Scientist: The target is 6-carboxy-5,6,7,8-tetrahydropterin synthase from Parvularcula: MFEQRYRFHFEAAHQLGANVQDKEHPYAHVHGHSFEVYLILRGEELGPKGWLTDFSRVRQTADDIHALLDHRYLNDIEGLELPTLERLALFIFEKAKPALEKLAAVEVNRPSLGEQVRYEA

The starting nanobody, numbered sequentially along the chain, is: QVQLVETGGGLVQPGGSLKLSCAASGSISFIMASGWYRQAPGKQRELVATMISERHIHSEDSVKGRFTISRDNAKNTVYLQMNSLKPEDTAVYYCNALIYAGDFENYWGQGTQVTVSS

Computed backbone of the complex, before any changes:
Amino acid sequence: MFEQRYRFHFEAAHQLGANVQDKEHPYAHVHGHSFEVYLILRGEELGPKGWLTDFSRVRQTADDIHALLDHRYLNDIEGLELPTLERLALFIFEKAKPALEKLAAVEVNRPSLGEQVRYEA
Amino acid sequence: QVQLVETGGGLVQPGGSLKLSCAASGSISFIMASGWYRQAPGKQRELVATMISERHIHSEDSVKGRFTISRDNAKNTVYLQMNSLKPEDTAVYYCNALIYAGDFENYWGQGTQVTVSS
Repeated sequence: MFEQRYRFHFEAAHQLGANVQDKEHPYAHVHGHSFEVYLILRGEELGPKGWLTDFSRVRQTADDIHALLDHRYLNDIEGLELPTLERLALFIFEKAKPALEKLAAVEVNRPSLGEQVRYEA
Repeated sequence: QVQLVETGGGLVQPGGSLKLSCAASGSISFIMASGWYRQAPGKQRELVATMISERHIHSEDSVKGRFTISRDNAKNTVYLQMNSLKPEDTAVYYCNALIYAGDFENYWGQGTQVTVSS
């Protein structure tokens, strides 16, 4: 069994539902973070070139997802209206899976807070 | 070093218009959220308008319909279009922005005076 891991980052802001009730300062509860993402691929069989998946394909997929998320207010994104780490991990998995057939998991971290969520299919 | 600089204030007659600008300078990556505040003599600073995104814009009731906040991300500049100005709008206007420049921080400008009088 082989596992490939590919890491990328993006910067974005979000507001969780518990904080939406502050009427006096609408963006006082908007939190900006650097997010760290791992795309995790698994399989037993290597291709003809001796790799599980070409990392250039993994990188391209990560770049496409980065373009969807980077510099965004995540709550504006369809499917992320309540952007918990769990929902973000699932969202990234669903966006990446069509291009990466061996994608097995997505991990989303907020390193400055020591927080991590992993979604495994 | 990140700085916010307001321009566009001045003296204007009641019913007139002004457009305030707030330019972010320094090594910044992007503005995430922004707002305009004002402080009249002897009063506390109060919120005027905020913009998190084009889908999340807020204006206080006292200025709703008269003032419009906008942002030009390519120029790292926030605007406040002020129409139908009243003497009650006389204040120092301050820009605030949540900016990413290696980390996320809120910054304040120095303020620009708006005076509405005949």

Colleague: All the structures and outcomes here are computed, and none is measured.

Scientist: What does Arg55Tyr/Tyr100Lys/Phe104Gln do to the nanobody?

Colleague: It is expected to enhance affinity, and becomes the running best. In CDR3, Tyr100 only lay against target Glu11, whereas Lys100 forms a salt bridge with it and reaches target Gly32 and His33. Gln104 trades aromatic packing for a hydrogen bond to the Gly32 backbone. In CDR2, Tyr55 still touches target Asp76 but loses arginine's bond to its backbone. Binder Ser29 also gains hydrogen bonds to target Glu11 and His71. Better polar pairing may explain the gain, though no single mutation can be credited.

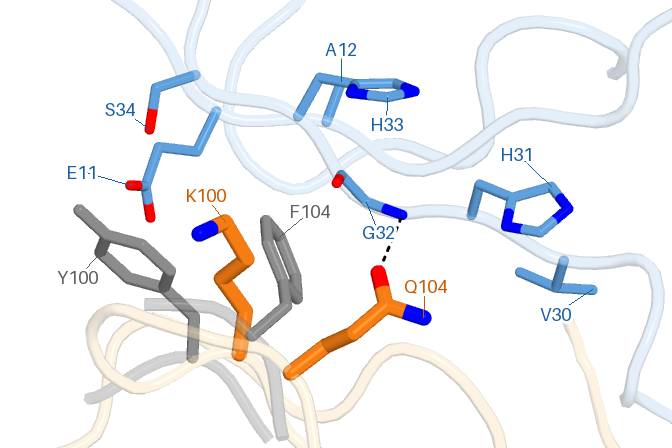
Phe104Gln and Tyr100Lys near target Glu11, Gly32 and His33, with old side chains gray, new ones orange and target residues blue. Only one of the repeated predictions is pictured each time, with dashes for its possible hydrogen bonds; the description keeps to bonds found in a majority of the models.

Scientist: Building on that, what about Ser29Arg/Ser53Gly/Asn96Leu?

Colleague: Predicted affinity is much lower. Arg29 gains a salt bridge to target Glu11 but drops the side-chain bond to target His71. Gly53 loses serine's hydrogen bond to target Asp76, and Leu96 replaces a hydrogen bond to target Tyr27 with packing. Those polar links may outweigh the new charge pair.

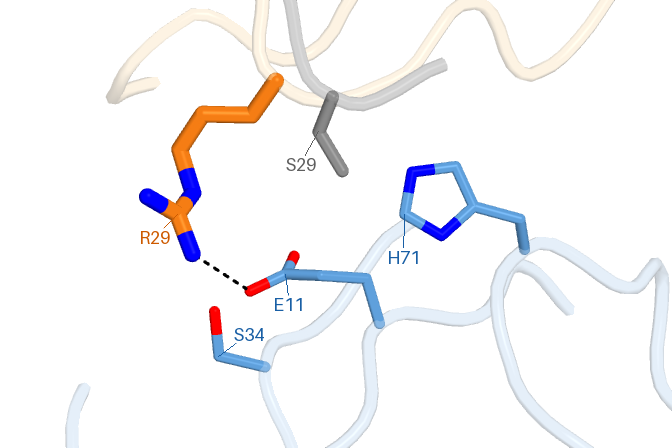
Ser29Arg beside target Glu11 and His71.

Scientist: And Ser34Phe/Ser53Arg/Tyr55Leu?

Colleague: This variant is expected to be a far weaker binder, with no reliable placement on the target. Binder Ser34 only grazed target Tyr27, while Ser53 and Tyr55 both met target Asp76. Arginine could pair with that acid in principle, but may be too long for serine's spot.

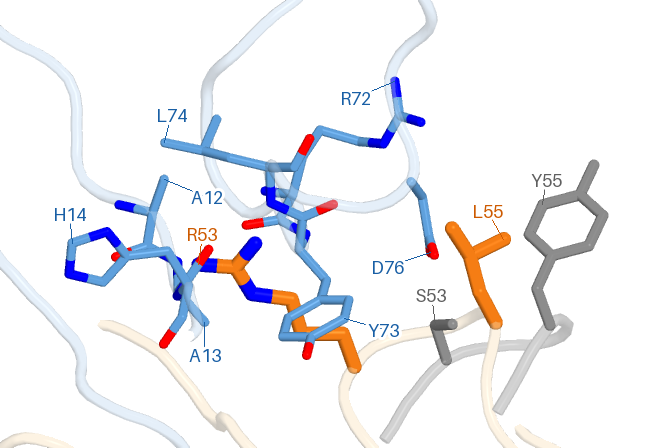
Ser53Arg and Tyr55Leu laid onto the earlier pose, near target Tyr73 and Asp76.

Scientist: How does Thr50Ser fare?

Colleague: Predicted affinity is higher, so it joins the running best. This CDR2 residue rests against target Pro26 and Tyr27 either way, but the backbone of binder Gly35 now hydrogen-bonds to Tyr27. Removing a methyl group may let that ring settle better.

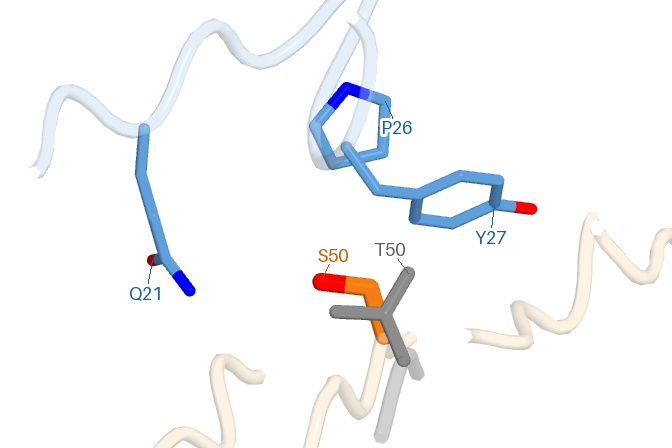
Thr50Ser beside target Pro26 and Tyr27.

Scientist: With Ser50 kept, what happens with Phe30Leu/Ser53Ala/Tyr55Phe?

Colleague: The mutations are expected to reduce affinity sharply, and the modelled pose is uncertain. Phe30 in CDR1 covered target Glu11, Ala12, Ala13 and His71, and leucine lacks its flat face. Ala53 also lacks the hydroxyl that bonded to target Asp76, so either change could matter, as could Phe55.

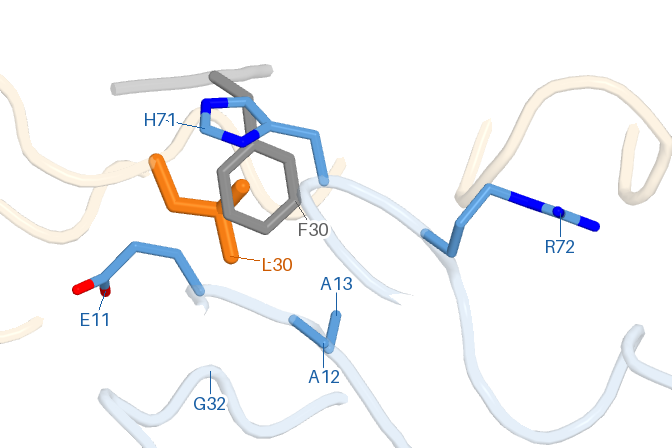
Phe30Leu near target Glu11, Ala13 and His71.

Scientist: What about Phe30Ser alone?

Colleague: Predicted affinity is far lower, and no dependable pose emerges. This isolates position 30: serine is probably too small to cover the target patch from Glu11 to Ala13 and His71.

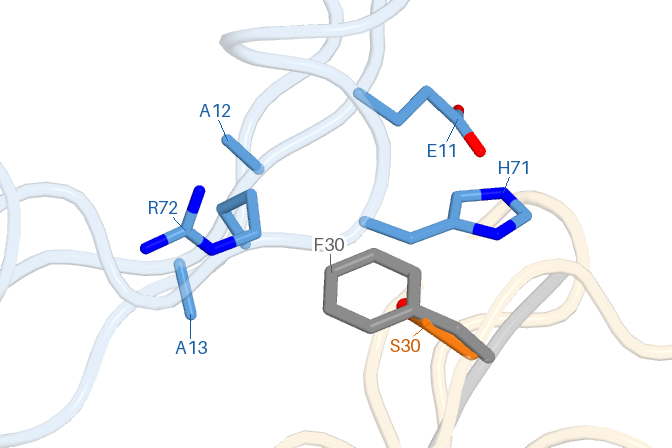
Phe30Ser laid onto the earlier pose, near target Glu11, Ala13 and His71.

Scientist: What comes of Ile52Tyr/Tyr55Trp/His58Asn in CDR2?

Colleague: It is expected to be a much weaker binder. Tyr52 keeps isoleucine's contacts with target Val30 and Tyr73 and adds Asn19 and Tyr27. Trp55 stays against target Asp76, while Asn58 loses a faint touch with target Gln21. However, binder Asn96 loses its backbone bond to Tyr27, so the larger rings may disturb the fit.

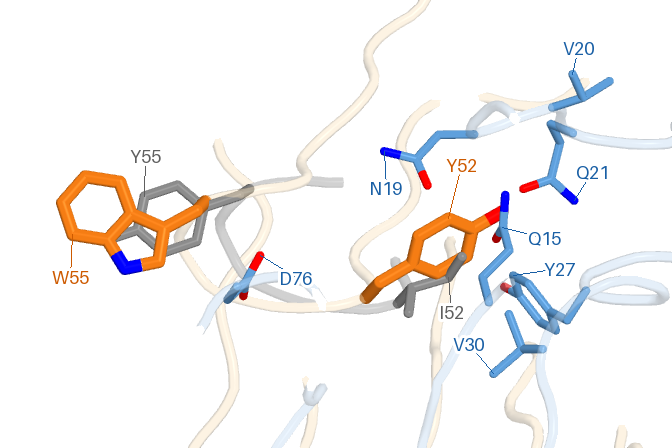
Ile52Tyr and Tyr55Trp near target Asn19, Tyr27, Val30 and Asp76.

Scientist: And Leu98Met in CDR3?

Colleague: That is expected to reduce affinity greatly. Leu98 sits against target Tyr27 and Val30, which methionine hardly reaches. Both are hydrophobic, so leucine's branched shape seems to be what suits this spot.

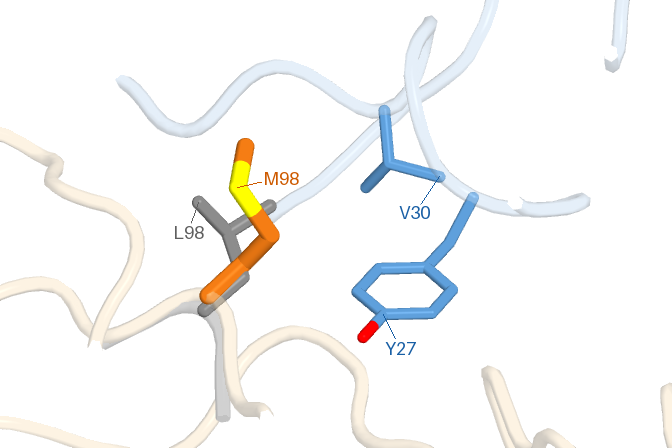
Leu98Met beside target Tyr27 and Val30.

Scientist: How about Phe30Glu/Asn96Tyr/Leu98Pro?

Colleague: Predicted affinity is much lower, with no trustworthy pose. Glu30 would put an acid beside target Glu11, Tyr96 removes the amide that bonded to target Tyr27, and Pro98 gives up leucine's packing while constraining the backbone. Any of these could be responsible.

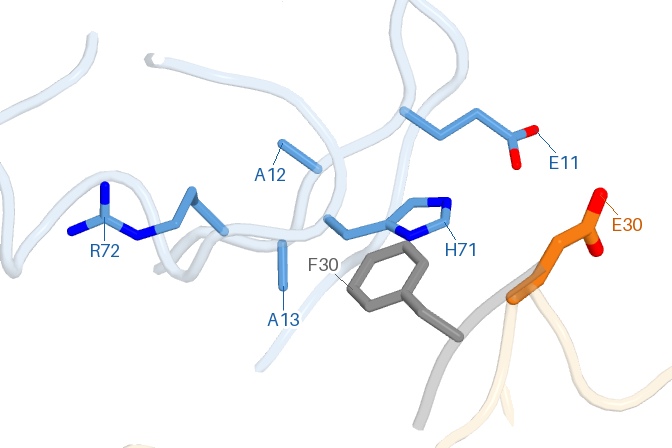
Phe30Glu laid onto the earlier pose, near target Glu11 and His71.

Scientist: What does Ser50Trp do?

Colleague: It is expected to be a weaker binder. Tryptophan meets the same target Pro26 and Tyr27, and binder Ile52 gains contact with Tyr27, so lost contacts don't explain it. Since serine also outranks threonine, this position appears to prefer a small side chain.

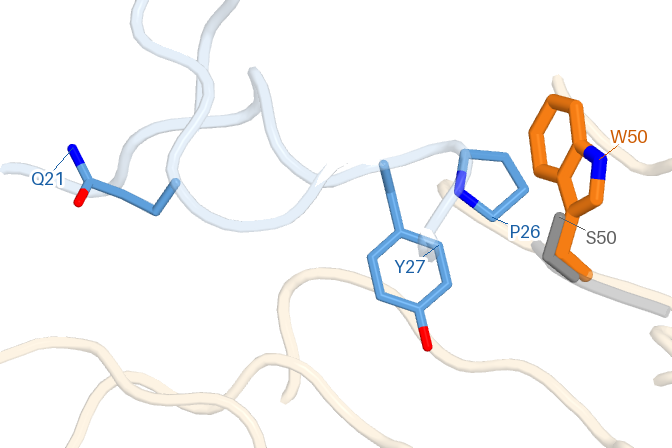
Ser50Trp beside target Pro26 and Tyr27.

Scientist: And Met32Phe/Tyr55Arg/Gln104Phe?

Colleague: Predicted affinity is far lower. Binder Met32 lay along target Ala13 and Val30 to Gly32. Phe32 shifts toward target Glu11 and His71, perhaps competing with binder Ser29 and Phe30, which both lose contacts there. Phe104 gives up glutamine's bonds to the backbone of target Val30 and Gly32. Arg55 regains its bond to the target Asp76 backbone but sits near the like charge of target Arg72.

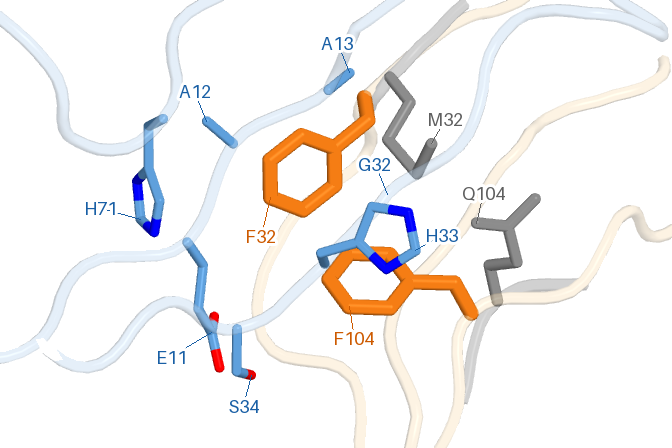
Met32Phe and Gln104Phe near target Glu11, Gly32, His33 and His71.

Scientist: What about Asn106Asp in CDR3?

Colleague: The mutation is expected to reduce affinity. It adds a negative charge, but both side chains only brush target Tyr27, and binder Ile52 gains contact with that ring. The contacts don't account for the decline.

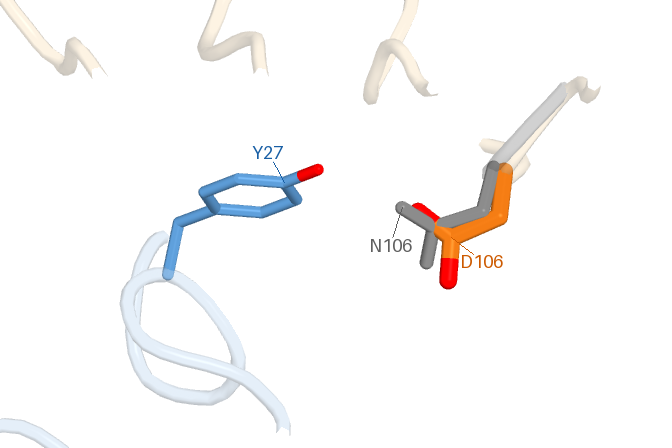
Asn106Asp near target Tyr27.

Scientist: How does Tyr55Arg/Lys100Tyr/Gln104Phe compare?

Colleague: It is expected to be a far weaker binder than the running best. It restores the starting residues except at Ser50. Tyr100 touches only target Glu11, Phe104 packs where glutamine hydrogen-bonded, and binder Ser29 loses its side-chain bonds to target Glu11 and His71. Arg55's recovered bond to the target Asp76 backbone apparently cannot compensate. This supports the earlier trio as a set.

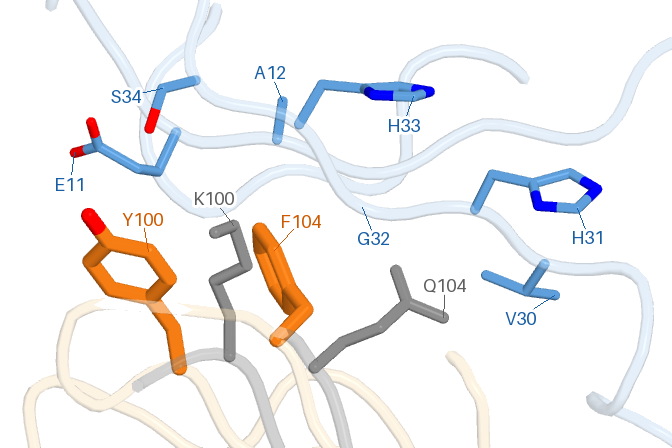
Gln104Phe and Lys100Tyr near target Glu11, Gly32 and His33.

Scientist: And Ser29Trp/Ile57Val/Leu98Val?

Colleague: Predicted affinity is much lower, and the binder's placement is unresolved. Trp29 removes the hydroxyl that bonded to target Glu11 and His71, and Val98 may be too short to reach target Tyr27 and Val30. Ile57 scarcely touched target Gln21, making it a less obvious suspect.

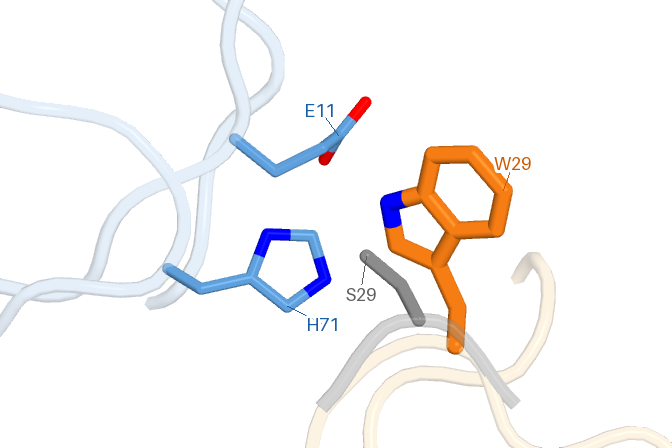
Ser29Trp beside target Glu11 and His71.

Scientist: What happens with His56Gln?

Colleague: It is expected to reduce affinity sharply, leaving no credible pose. His56 in CDR2 lies against target Tyr73 and hydrogen-bonds to target Asp76. Glutamine can also donate hydrogen bonds, but may need the rigid ring it lacks to do both jobs.

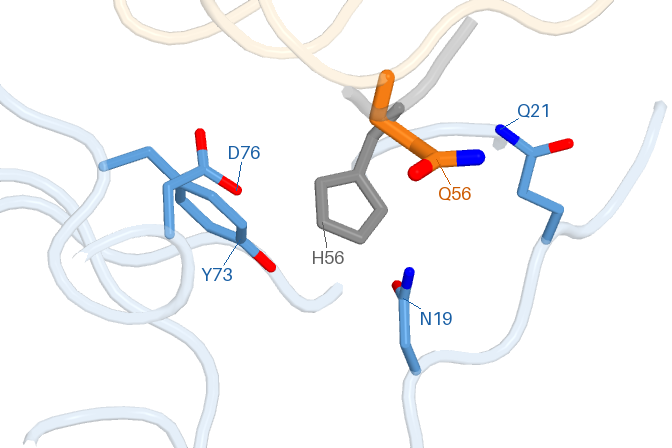
His56Gln laid onto the earlier pose, near target Tyr73 and Asp76.

Scientist: How about Phe30Arg?

Colleague: This is expected to be a much weaker binder, without a settled pose. Although target Glu11 offers an opposite charge, arginine probably cannot replace the ring's packing against target Ala12, Ala13 and His71.

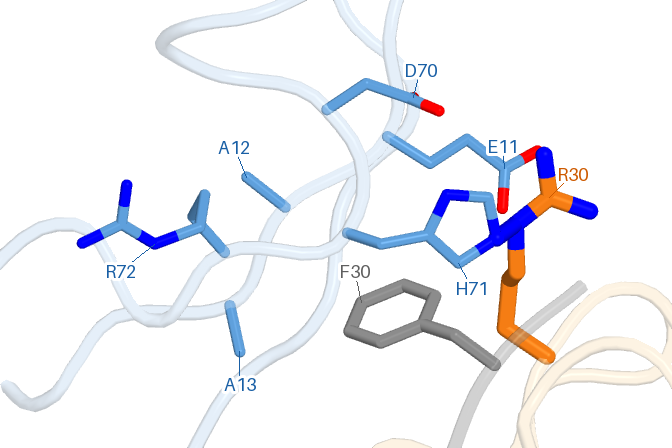
Phe30Arg near target Glu11, His71 and Arg72.

Scientist: And Phe30Leu/Ile52Phe/Asn96Tyr?

Colleague: Predicted affinity is far lower, and the pose is unreliable. The variant removes the ring at 30 and the amide at 96, while adding bulk where Ile52 met target Val30 and Tyr73. Their separate effects are unknown.

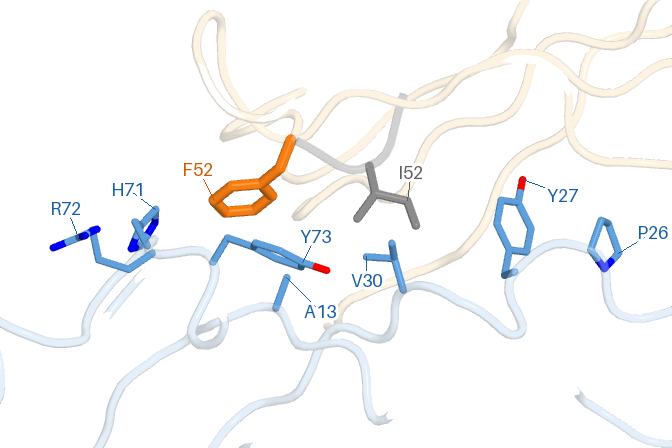
Ile52Phe near target Tyr27, Val30 and Tyr73.

Scientist: What does Phe30Glu/Lys100Asn/Gln104Ser give?

Colleague: It is expected to reduce affinity greatly, with no convincing pose. An acid replaces the ring near target Glu11 just as lysine's positive charge disappears, which may cause repulsion. Ser104 may also fall short of the target backbone that glutamine reached.

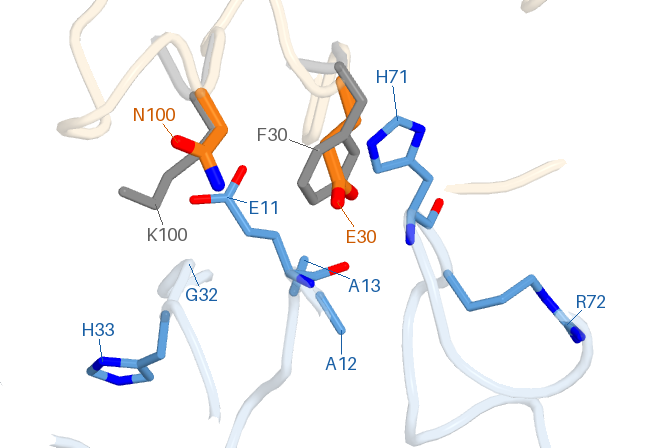
Phe30Glu and Lys100Asn laid onto the earlier pose, near target Glu11, Gly32 and His33.

Scientist: Which design comes out best overall?

Colleague: The one carrying Thr50Ser/Arg55Tyr/Tyr100Lys/Phe104Gln. Its predicted affinity is higher than the starting nanobody's, and its modelled interface is moderately confident. Its sequence is: QVQLVETGGGLVQPGGSLKLSCAASGSISFIMASGWYRQAPGKQRELVASMISEYHIHSEDSVKGRFTISRDNAKNTVYLQMNSLKPEDTAVYYCNALIKAGDQENYWGQGTQVTVSS

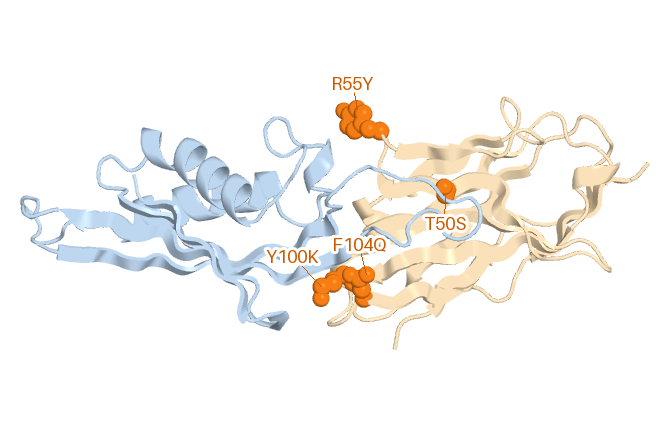
The whole final complex, with the target pale blue, the binder pale orange and side chains that differ from the start as orange spheres.

Scientist: So what does this target want from a binder?

Colleague: The predictions favor an aromatic ring at binder position 30, against target Glu11 to Ala13 and His71. Around target Tyr27, they favor branched Leu98 and small Ser50, and at target Tyr73 and Asp76, the hydrogen-bonding ring of His56. Single mutations support each of these.

They also favor Lys100 near target Glu11 and Gln104 against the target backbone, together with Tyr55. Ser29, Ser53 and Asn96 supply hydrogen bonds, and Met32 and Ile52 supply packing, though these are only changed in combinations. The predictions argue against replacing Phe30, enlarging position 50, putting aspartate at 106, or trading hydrogen bonds for bulk. Even swaps that look conservative, such as Leu98Met and His56Gln, are expected to cost much affinity.